# Designing a minibinder against an anaerobic ribonucleoside-triphosphate reductase-activating protein

## The starting design

The starting design was a helical minibinder of 73 residues, modelled against the anaerobic ribonucleoside-triphosphate reductase-activating protein of *Leptolinea tardivitalis*. Every structure and binding effect described here was computed, not measured.

Target sequence, possibly a single domain: MKIRLAGIAKESVTDGPGLRIVLFFQGCAHFCEGCHNPQTWPMQGGDEYDVNDLISGLPDSPLIRGVTLSGGDPFYQAEAALAVATEFKRRNKDVWTYTGYTWEELMASDETRRELVRASDVLVDGPFVRLLMDPSQPFRGSTNQRLISVSESLKEGKIIEWQRL

Starting binder: MDEIFEFASKYLSEEELKLLKKVFNHKIRRRKAAGHDVDEDVRRTLARRLVYAFIEFSENGISVKEIYDFFFN

Predicted structure:
């Protein structure tokens, strides 16, 4: 199985809580005005990896709190993203997934995309909207985006926003 | 920036705080080398996020040597 990435950060503190590995996926067709990463839009840019080789090369350290799936949009490579998410959950690490889709769109989509949502601890959903940009908001680009606690939202049958502990 | 590190000193040892500052400076240098902006807002955000990460390391019993080895070895 192949995965196409625009970049990898092995020690980020700005792309979710704690010290994290961040995968910046290549490919995005949301075309948001003012997007921070338009270089991730082409589906054929970036670098290609075997998913198992990628995972083996990532740090497995008690300092790492989790993985952030970001960049373009990981849901354009949902099978590969799910393989990564599944491994980090096996390591007892959290999974944060950024997407330009909404929860509602994803839960109405194919099974692989729904499985990726279920494998995420937090889903940061919604397109970037430049007029709603607020640099003071942690972990989101614009105020329309939600930080969704996935397991709680599934349990309650409604969106429960993630709260910092 | 001094207020962020002063806050950190309430939770971290002097040795932990010294290493935090070393990691902070390392990340700033890498950001500049990559051609990215490092204005005061970026610097403050990075510092605050590193403080919370280091507090988590300390609470989990991760040693200064382990932290140093992760970032620099």

The binder sat mainly on target loops. From its helix 2, K27 and R30 formed salt bridges with target E11, and K27 also hydrogen-bonded to that residue's backbone. On helix 3, R49 and L50 lay against target V13, while E56 paired with target R65. Binder F57, the loop residue I62 and helix 4 residues I67, F70 and F71 together covered a hydrophobic patch around target L19 and L63.

Each round made its swaps on the best design so far and was compared with it. All swaps are in the binder, and target residues are marked as such.

## Helices 3 and 4 over target L19 and L63

Round 1 tried A53T/F70V and gave a large predicted loss. A53 had only grazed target V13, G18 and L19, whereas F70 had spread across target E11, L19, S61, L63 and I64. The variant could not be placed reliably. Valine probably covered too little of that surface, though threonine may also have crowded position 53. The starting design was kept.

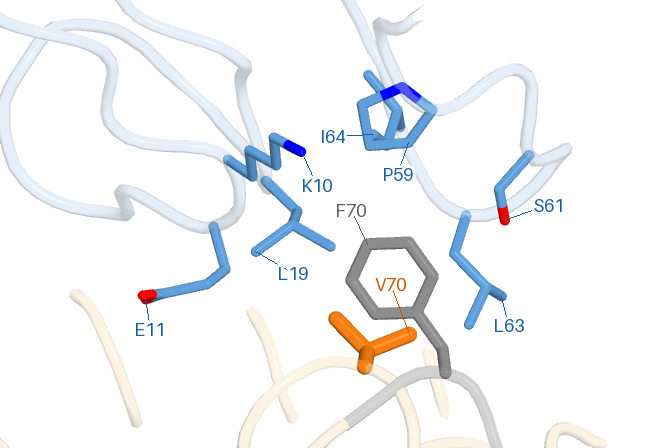
F70V near target E11, L19, L63 and I64, with the old side chain gray, the new one orange and target residues blue. In every panel, a dashed line is a polar contact in that particular model; only those that persist from model to model count as bonds in the text.

With A53W/E66V in round 2, predicted affinity fell sharply, and again no dependable binding mode emerged. E66, on helix 4, had made only marginal contact with target L63. Tryptophan may have been too bulky for the space by target G18 and L19, but the two effects could not be separated.

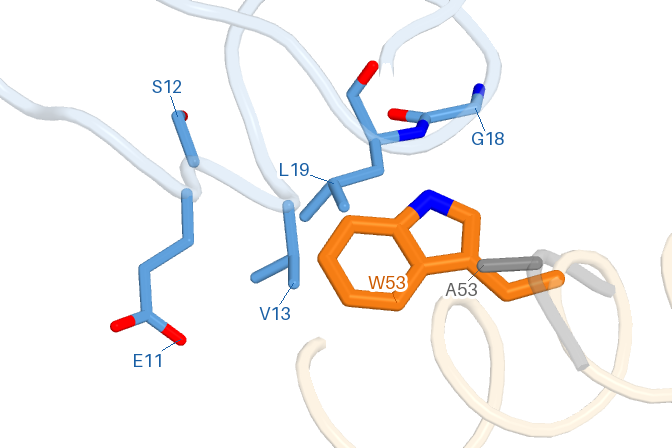
A53W beside target V13, G18 and L19.

Round 3, F57Y/F70D, was far inferior by the score. Both phenylalanines had rested on target L19 and L63, and without them the model settled on no clear complex. Burying an aspartate against leucines is costly, so this round said little about tyrosine at 57.

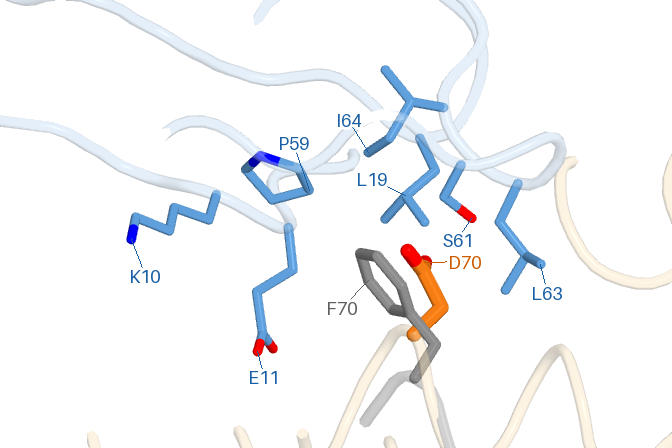
F70D, laid onto the earlier design's pose, with target E11, L19, L63 and I64.

The A53V/F57V pair of round 4 was expected to reduce affinity. V53 pressed against target V13 and G18, but V57 lost target L19 and scarcely reached target L63. Binder L50 also came away from target V13. The closer fit at 53 apparently did not make up for the missing ring.

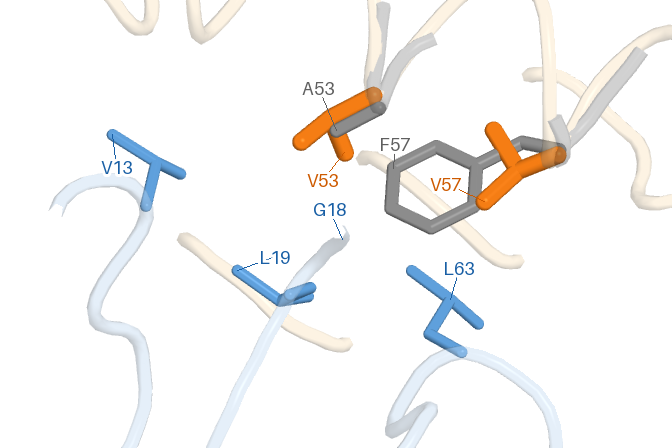
A53V and F57V with target V13, G18, L19 and L63.

## The target's K10–T14 stretch and the nearby patch

Round 5 introduced K27Y/L46K, which made the design much less likely to bind, by the model. K27 had held target E11 through both side chain and backbone, and L46 on helix 3 had brushed target V13 and T14. No trustworthy pose remained. Tyrosine cannot form the salt bridge, and the new lysine put a charge beside a valine, so either could have contributed. The starting design remained the best design so far.

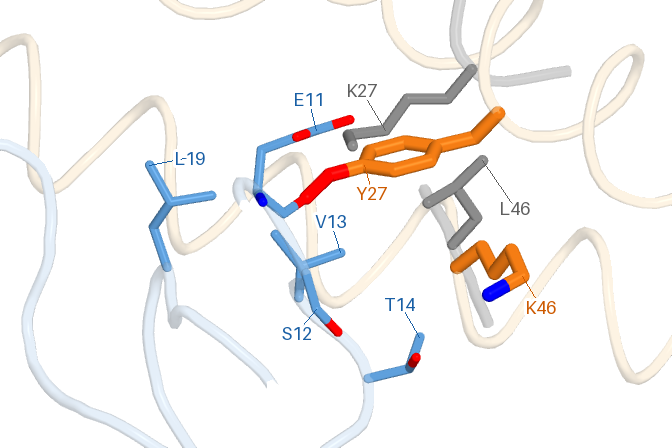
K27Y and L46K near target E11, V13 and T14.

In round 6, I62F/F70Y brought a predicted gain. F62 lay on target P62 and L63, as isoleucine had. Y70 kept the old ring's contacts, extended to target P59 and hydrogen-bonded to the backbone of target K10, while binder R49 picked up target T14. Tyrosine plausibly suited a hydrophobic site with a backbone partner at its edge. Both swaps were carried forward.

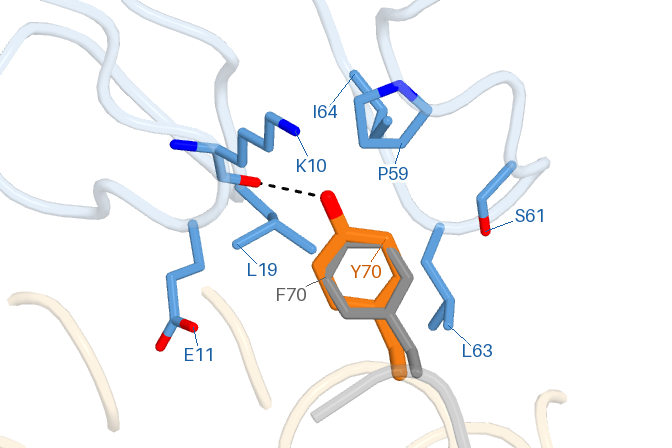
F70Y with target K10, E11, L19, P59, S61, L63 and I64.

Predicted affinity dropped steeply in round 7 with R49Y/L50V. R49 had lain along target V13, T14 and F139, although its charge was close to that of target R164, and L50 had also touched target V13. The variant had no convincing placement, so removing the like charge was not enough. A rigid ring at 49 or a shorter side chain at 50 may have spoiled the fit.

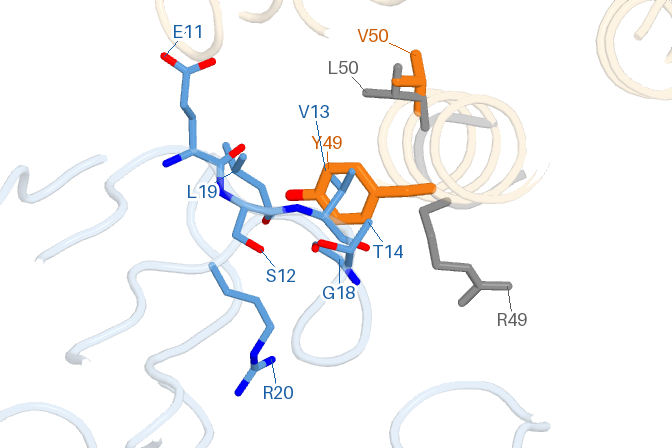
R49Y and L50V, laid onto the earlier design's pose, near target V13, T14, G18 and L19.

Round 8, N25K/F62I, left predicted affinity about the same. Position 25 on helix 2 made no lasting target contact with either side chain. I62 kept target L63 but not target P62, and binder I67 gained contact with target L63. This suggested that the tyrosine had mattered more than the phenylalanine in round 6. Neither swap was retained.

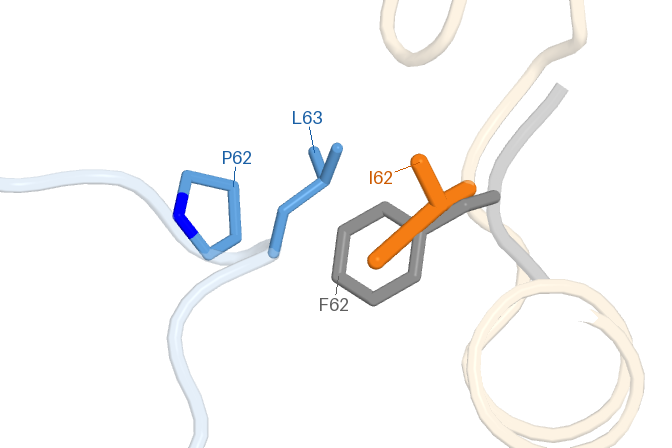
F62I beside target P62 and L63.

For R30F/Y70S, in round 9, the result was a large predicted loss. The swaps removed R30's salt bridge to target E11 and Y70's ring over target L19 and L63, and the model could no longer seat the binder with confidence. Serine keeps a hydroxyl but is probably too short to reach the backbone of target K10 or fill the site.

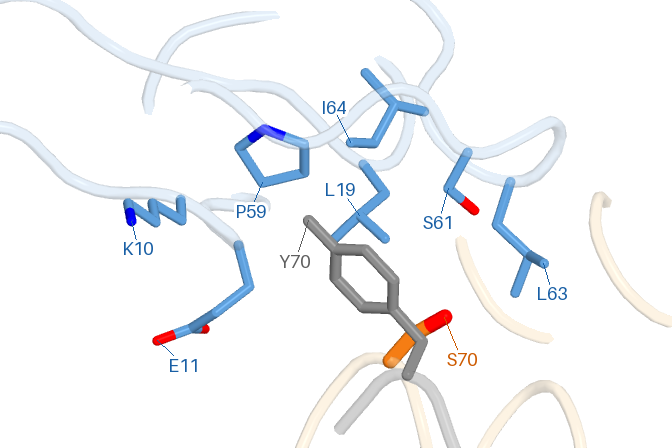
Y70S with target K10, E11, L19, L63 and I64.

## Helix 3 along target V13, R164 and R65

Round 10 combined T45R/R49G, and predicted affinity rose greatly. T45 had made no stable contact, and R45 only skimmed target T14 and P135. G49 gave up the arginine's packing and just grazed target V13, while binder D41 came to rest on target P135. Glycine usually destabilizes a helix, but here it may have relieved both crowding and repulsion from target R164. The swaps were not tested apart, and both entered the best design so far.

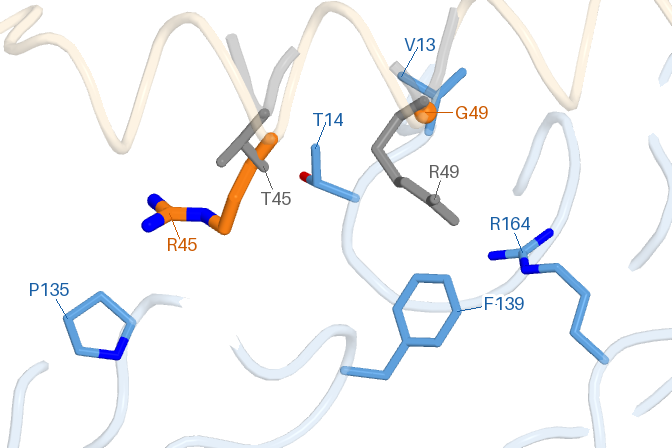
R49G and T45R with target V13, T14, P135, F139 and R164.

Y52M/A53P, in round 11, proved far inferior by the score. Y52 had been lying against target R164, a contact that methionine did not sustain. P53 met target G18 as alanine had, and binder Y70 added packing on target K10. Likely costs were the loss of an aromatic partner for the arginine and a helix-distorting proline.

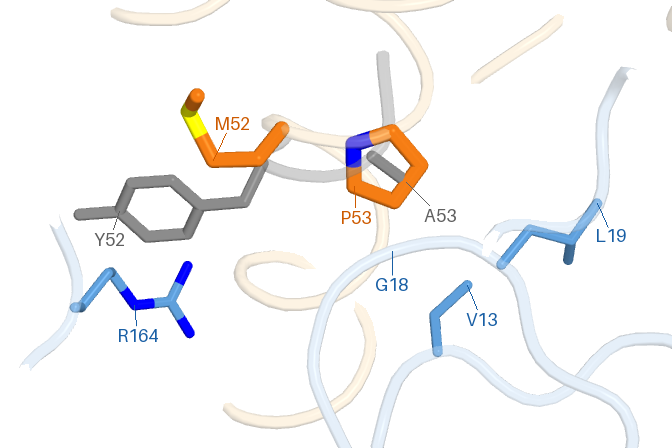
A53P and Y52M with target V13, G18, L19 and R164.

The swaps of round 12, G49K/Y52E, were expected to reduce affinity severely. K49 restored packing on target V13, T14 and F139, along with a positive charge near target R164. E52 replaced the ring's contact with a salt bridge to that arginine. Meanwhile binder D41 left target P135, and binder A53 left target G18. A long side chain at 49 may have pushed the helix out of place, and the new ion pair did not rescue it.

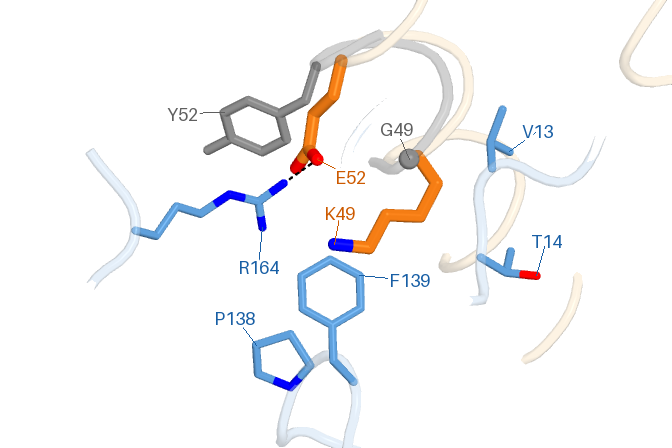
G49K and Y52E with target V13, T14, F139 and R164.

Round 13 tested E56D/F57M, a variant much less likely to bind, by the model. D56 still paired with target R65, M57 still touched target L19 and L63, and binder Y52 gained target F139. However, binder Y70 lost its hydrogen bond to target K10 and its packing on target S61 and I64. The shorter acid or the missing ring may have shifted the binder enough to loosen helix 4. The round 10 design stayed in place.

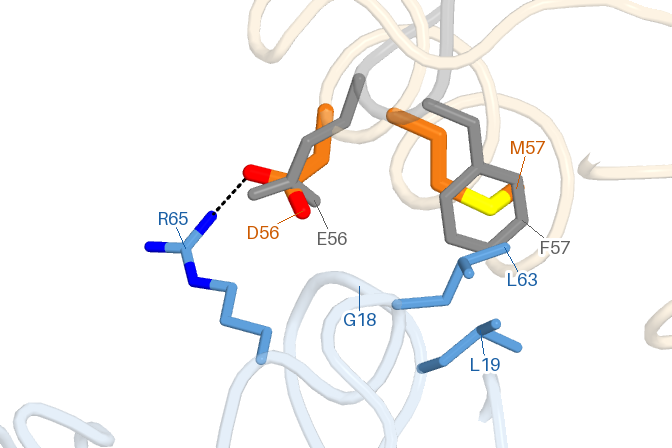
F57M and E56D with target G18, L19, L63 and R65.

## Around target E11, V13 and L63

L46Q/F62I made the round 14 design superior by the score. Q46 touched target V13 and T14 as lightly as leucine had. I62 held target L63 but not target P62, and binder D41 lost target P135. These contacts did not explain the gain. F62I had been part of a neutral pair in round 8, which hinted at the glutamine, though on a different background. Both swaps were carried forward.

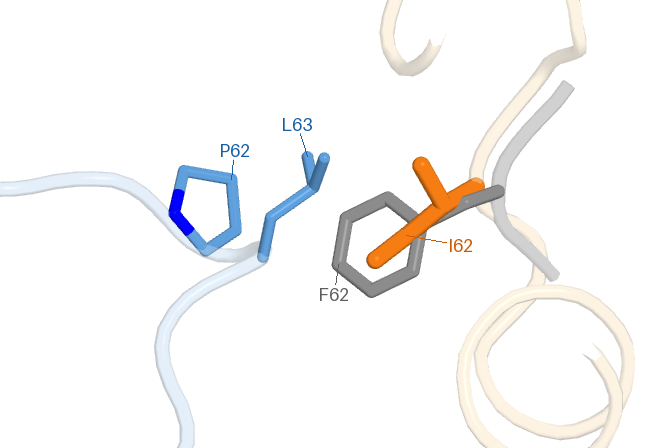
F62I next to target P62 and L63.

Round 15 applied Q46D/F71A, with a large predicted loss. Q46 had been at the fringe of target V13 and T14, while F71 on helix 4 had covered target E11 and L19. The variant yielded no reliable complex. Alanine probably left a gap over the leucine, and a charge at 46 may have added to the cost.

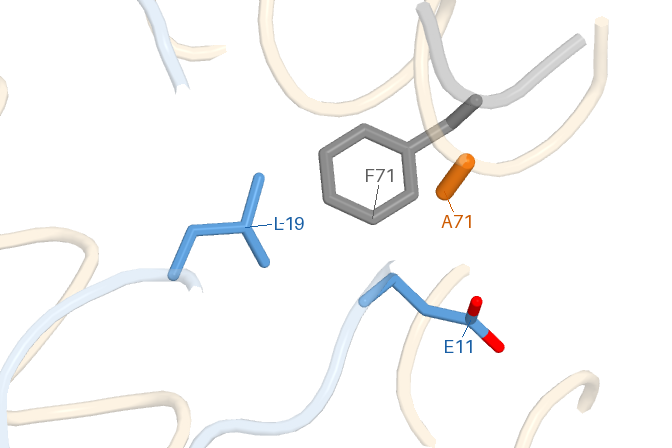
F71A with target E11 and L19.

Predicted affinity fell in round 16 with K27M/R30P. M27 leaned on target V13 in place of the lysine's hydrogen bond to the target E11 backbone. P30 lost the salt bridge to target E11 and may have bent helix 2. Binder Q46 and Y70 gained packing on target T14 and E11, respectively, but Y70 lost its target K10 hydrogen bond and its contact with target I64. The added packing seemed a poor exchange for the polar anchors, and the round 14 design was kept.

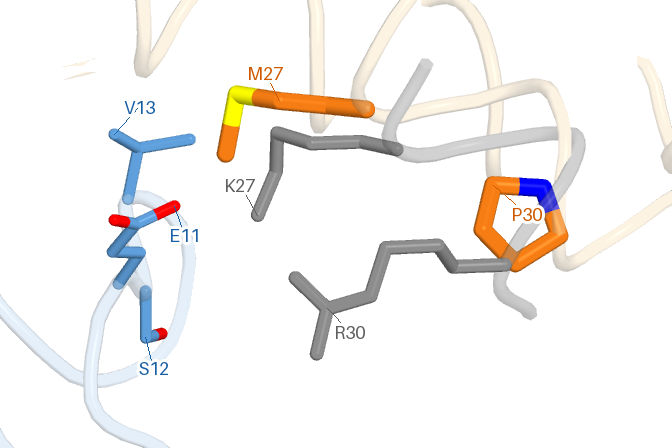
K27M and R30P with target E11, S12 and V13.

In round 17, H26R/F57W was expected to enhance affinity. H26 on helix 2 had made no persistent contact, whereas R26 formed a salt bridge with target E11 as R30 gave up its own. W57 kept the packing on target L19 and L63 and added a hydrogen bond to the target L63 backbone, presumably through its indole NH. Binder K27 gained target V13 as L50 lost it, and Y70 lost its bond to target K10. Either swap could have supplied the gain, and both were kept.

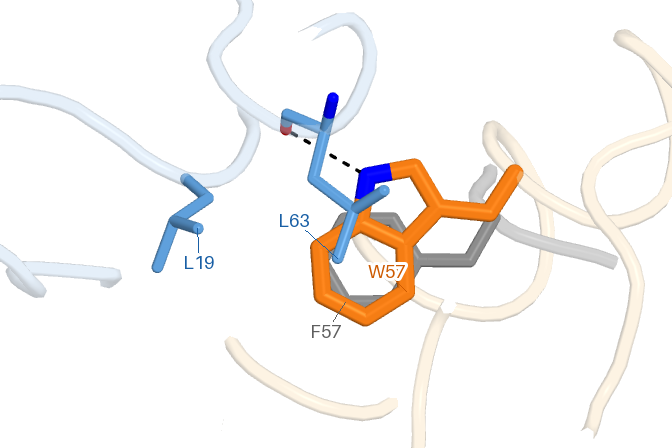
F57W with target L19 and L63.

## The resulting design

The best design overall came from round 17. It carried H26R/T45R/L46Q/R49G/F57W/F70Y, with position 62 back at isoleucine. It was far superior to the start by the score, and its interface was predicted with confidence.

Final binder: MDEIFEFASKYLSEEELKLLKKVFNRKIRRRKAAGHDVDEDVRRRQARGLVYAFIEWSENGISVKEIYDYFFN

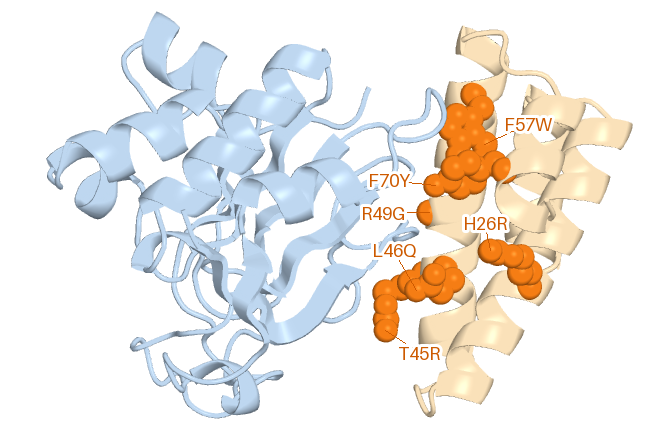
The whole final complex, with the target pale blue, the binder pale orange and side chains that differ from the start as orange spheres.

## What this target wants

Because swaps came in pairs, preferences at single positions are inferences. The predictions favor large aromatics over target L19 and L63: tryptophan at binder position 57, tyrosine at 70 and phenylalanine at 71, flanked by isoleucines at 62 and 67. Rings that can also hydrogen-bond to the loop backbone appear well suited, although Y70's bond was absent from the final model.

At the polar edges, the predictions favor basic side chains on helix 2 for target E11, supplied here by R26 and K27, and glutamate at 56 for target R65. Along helix 3, they favor neutral glutamine at 46, glycine at 49 together with arginine at 45, tyrosine at 52 against target R164, and alanine at 53 against target G18.

They weigh against removing the rings at 52, 57, 70 or 71, enlarging 53, placing a charge at 46 or putting proline in the contact helices. They also disfavor a long, positive side chain at 49, close to target R164, even when it adds packing.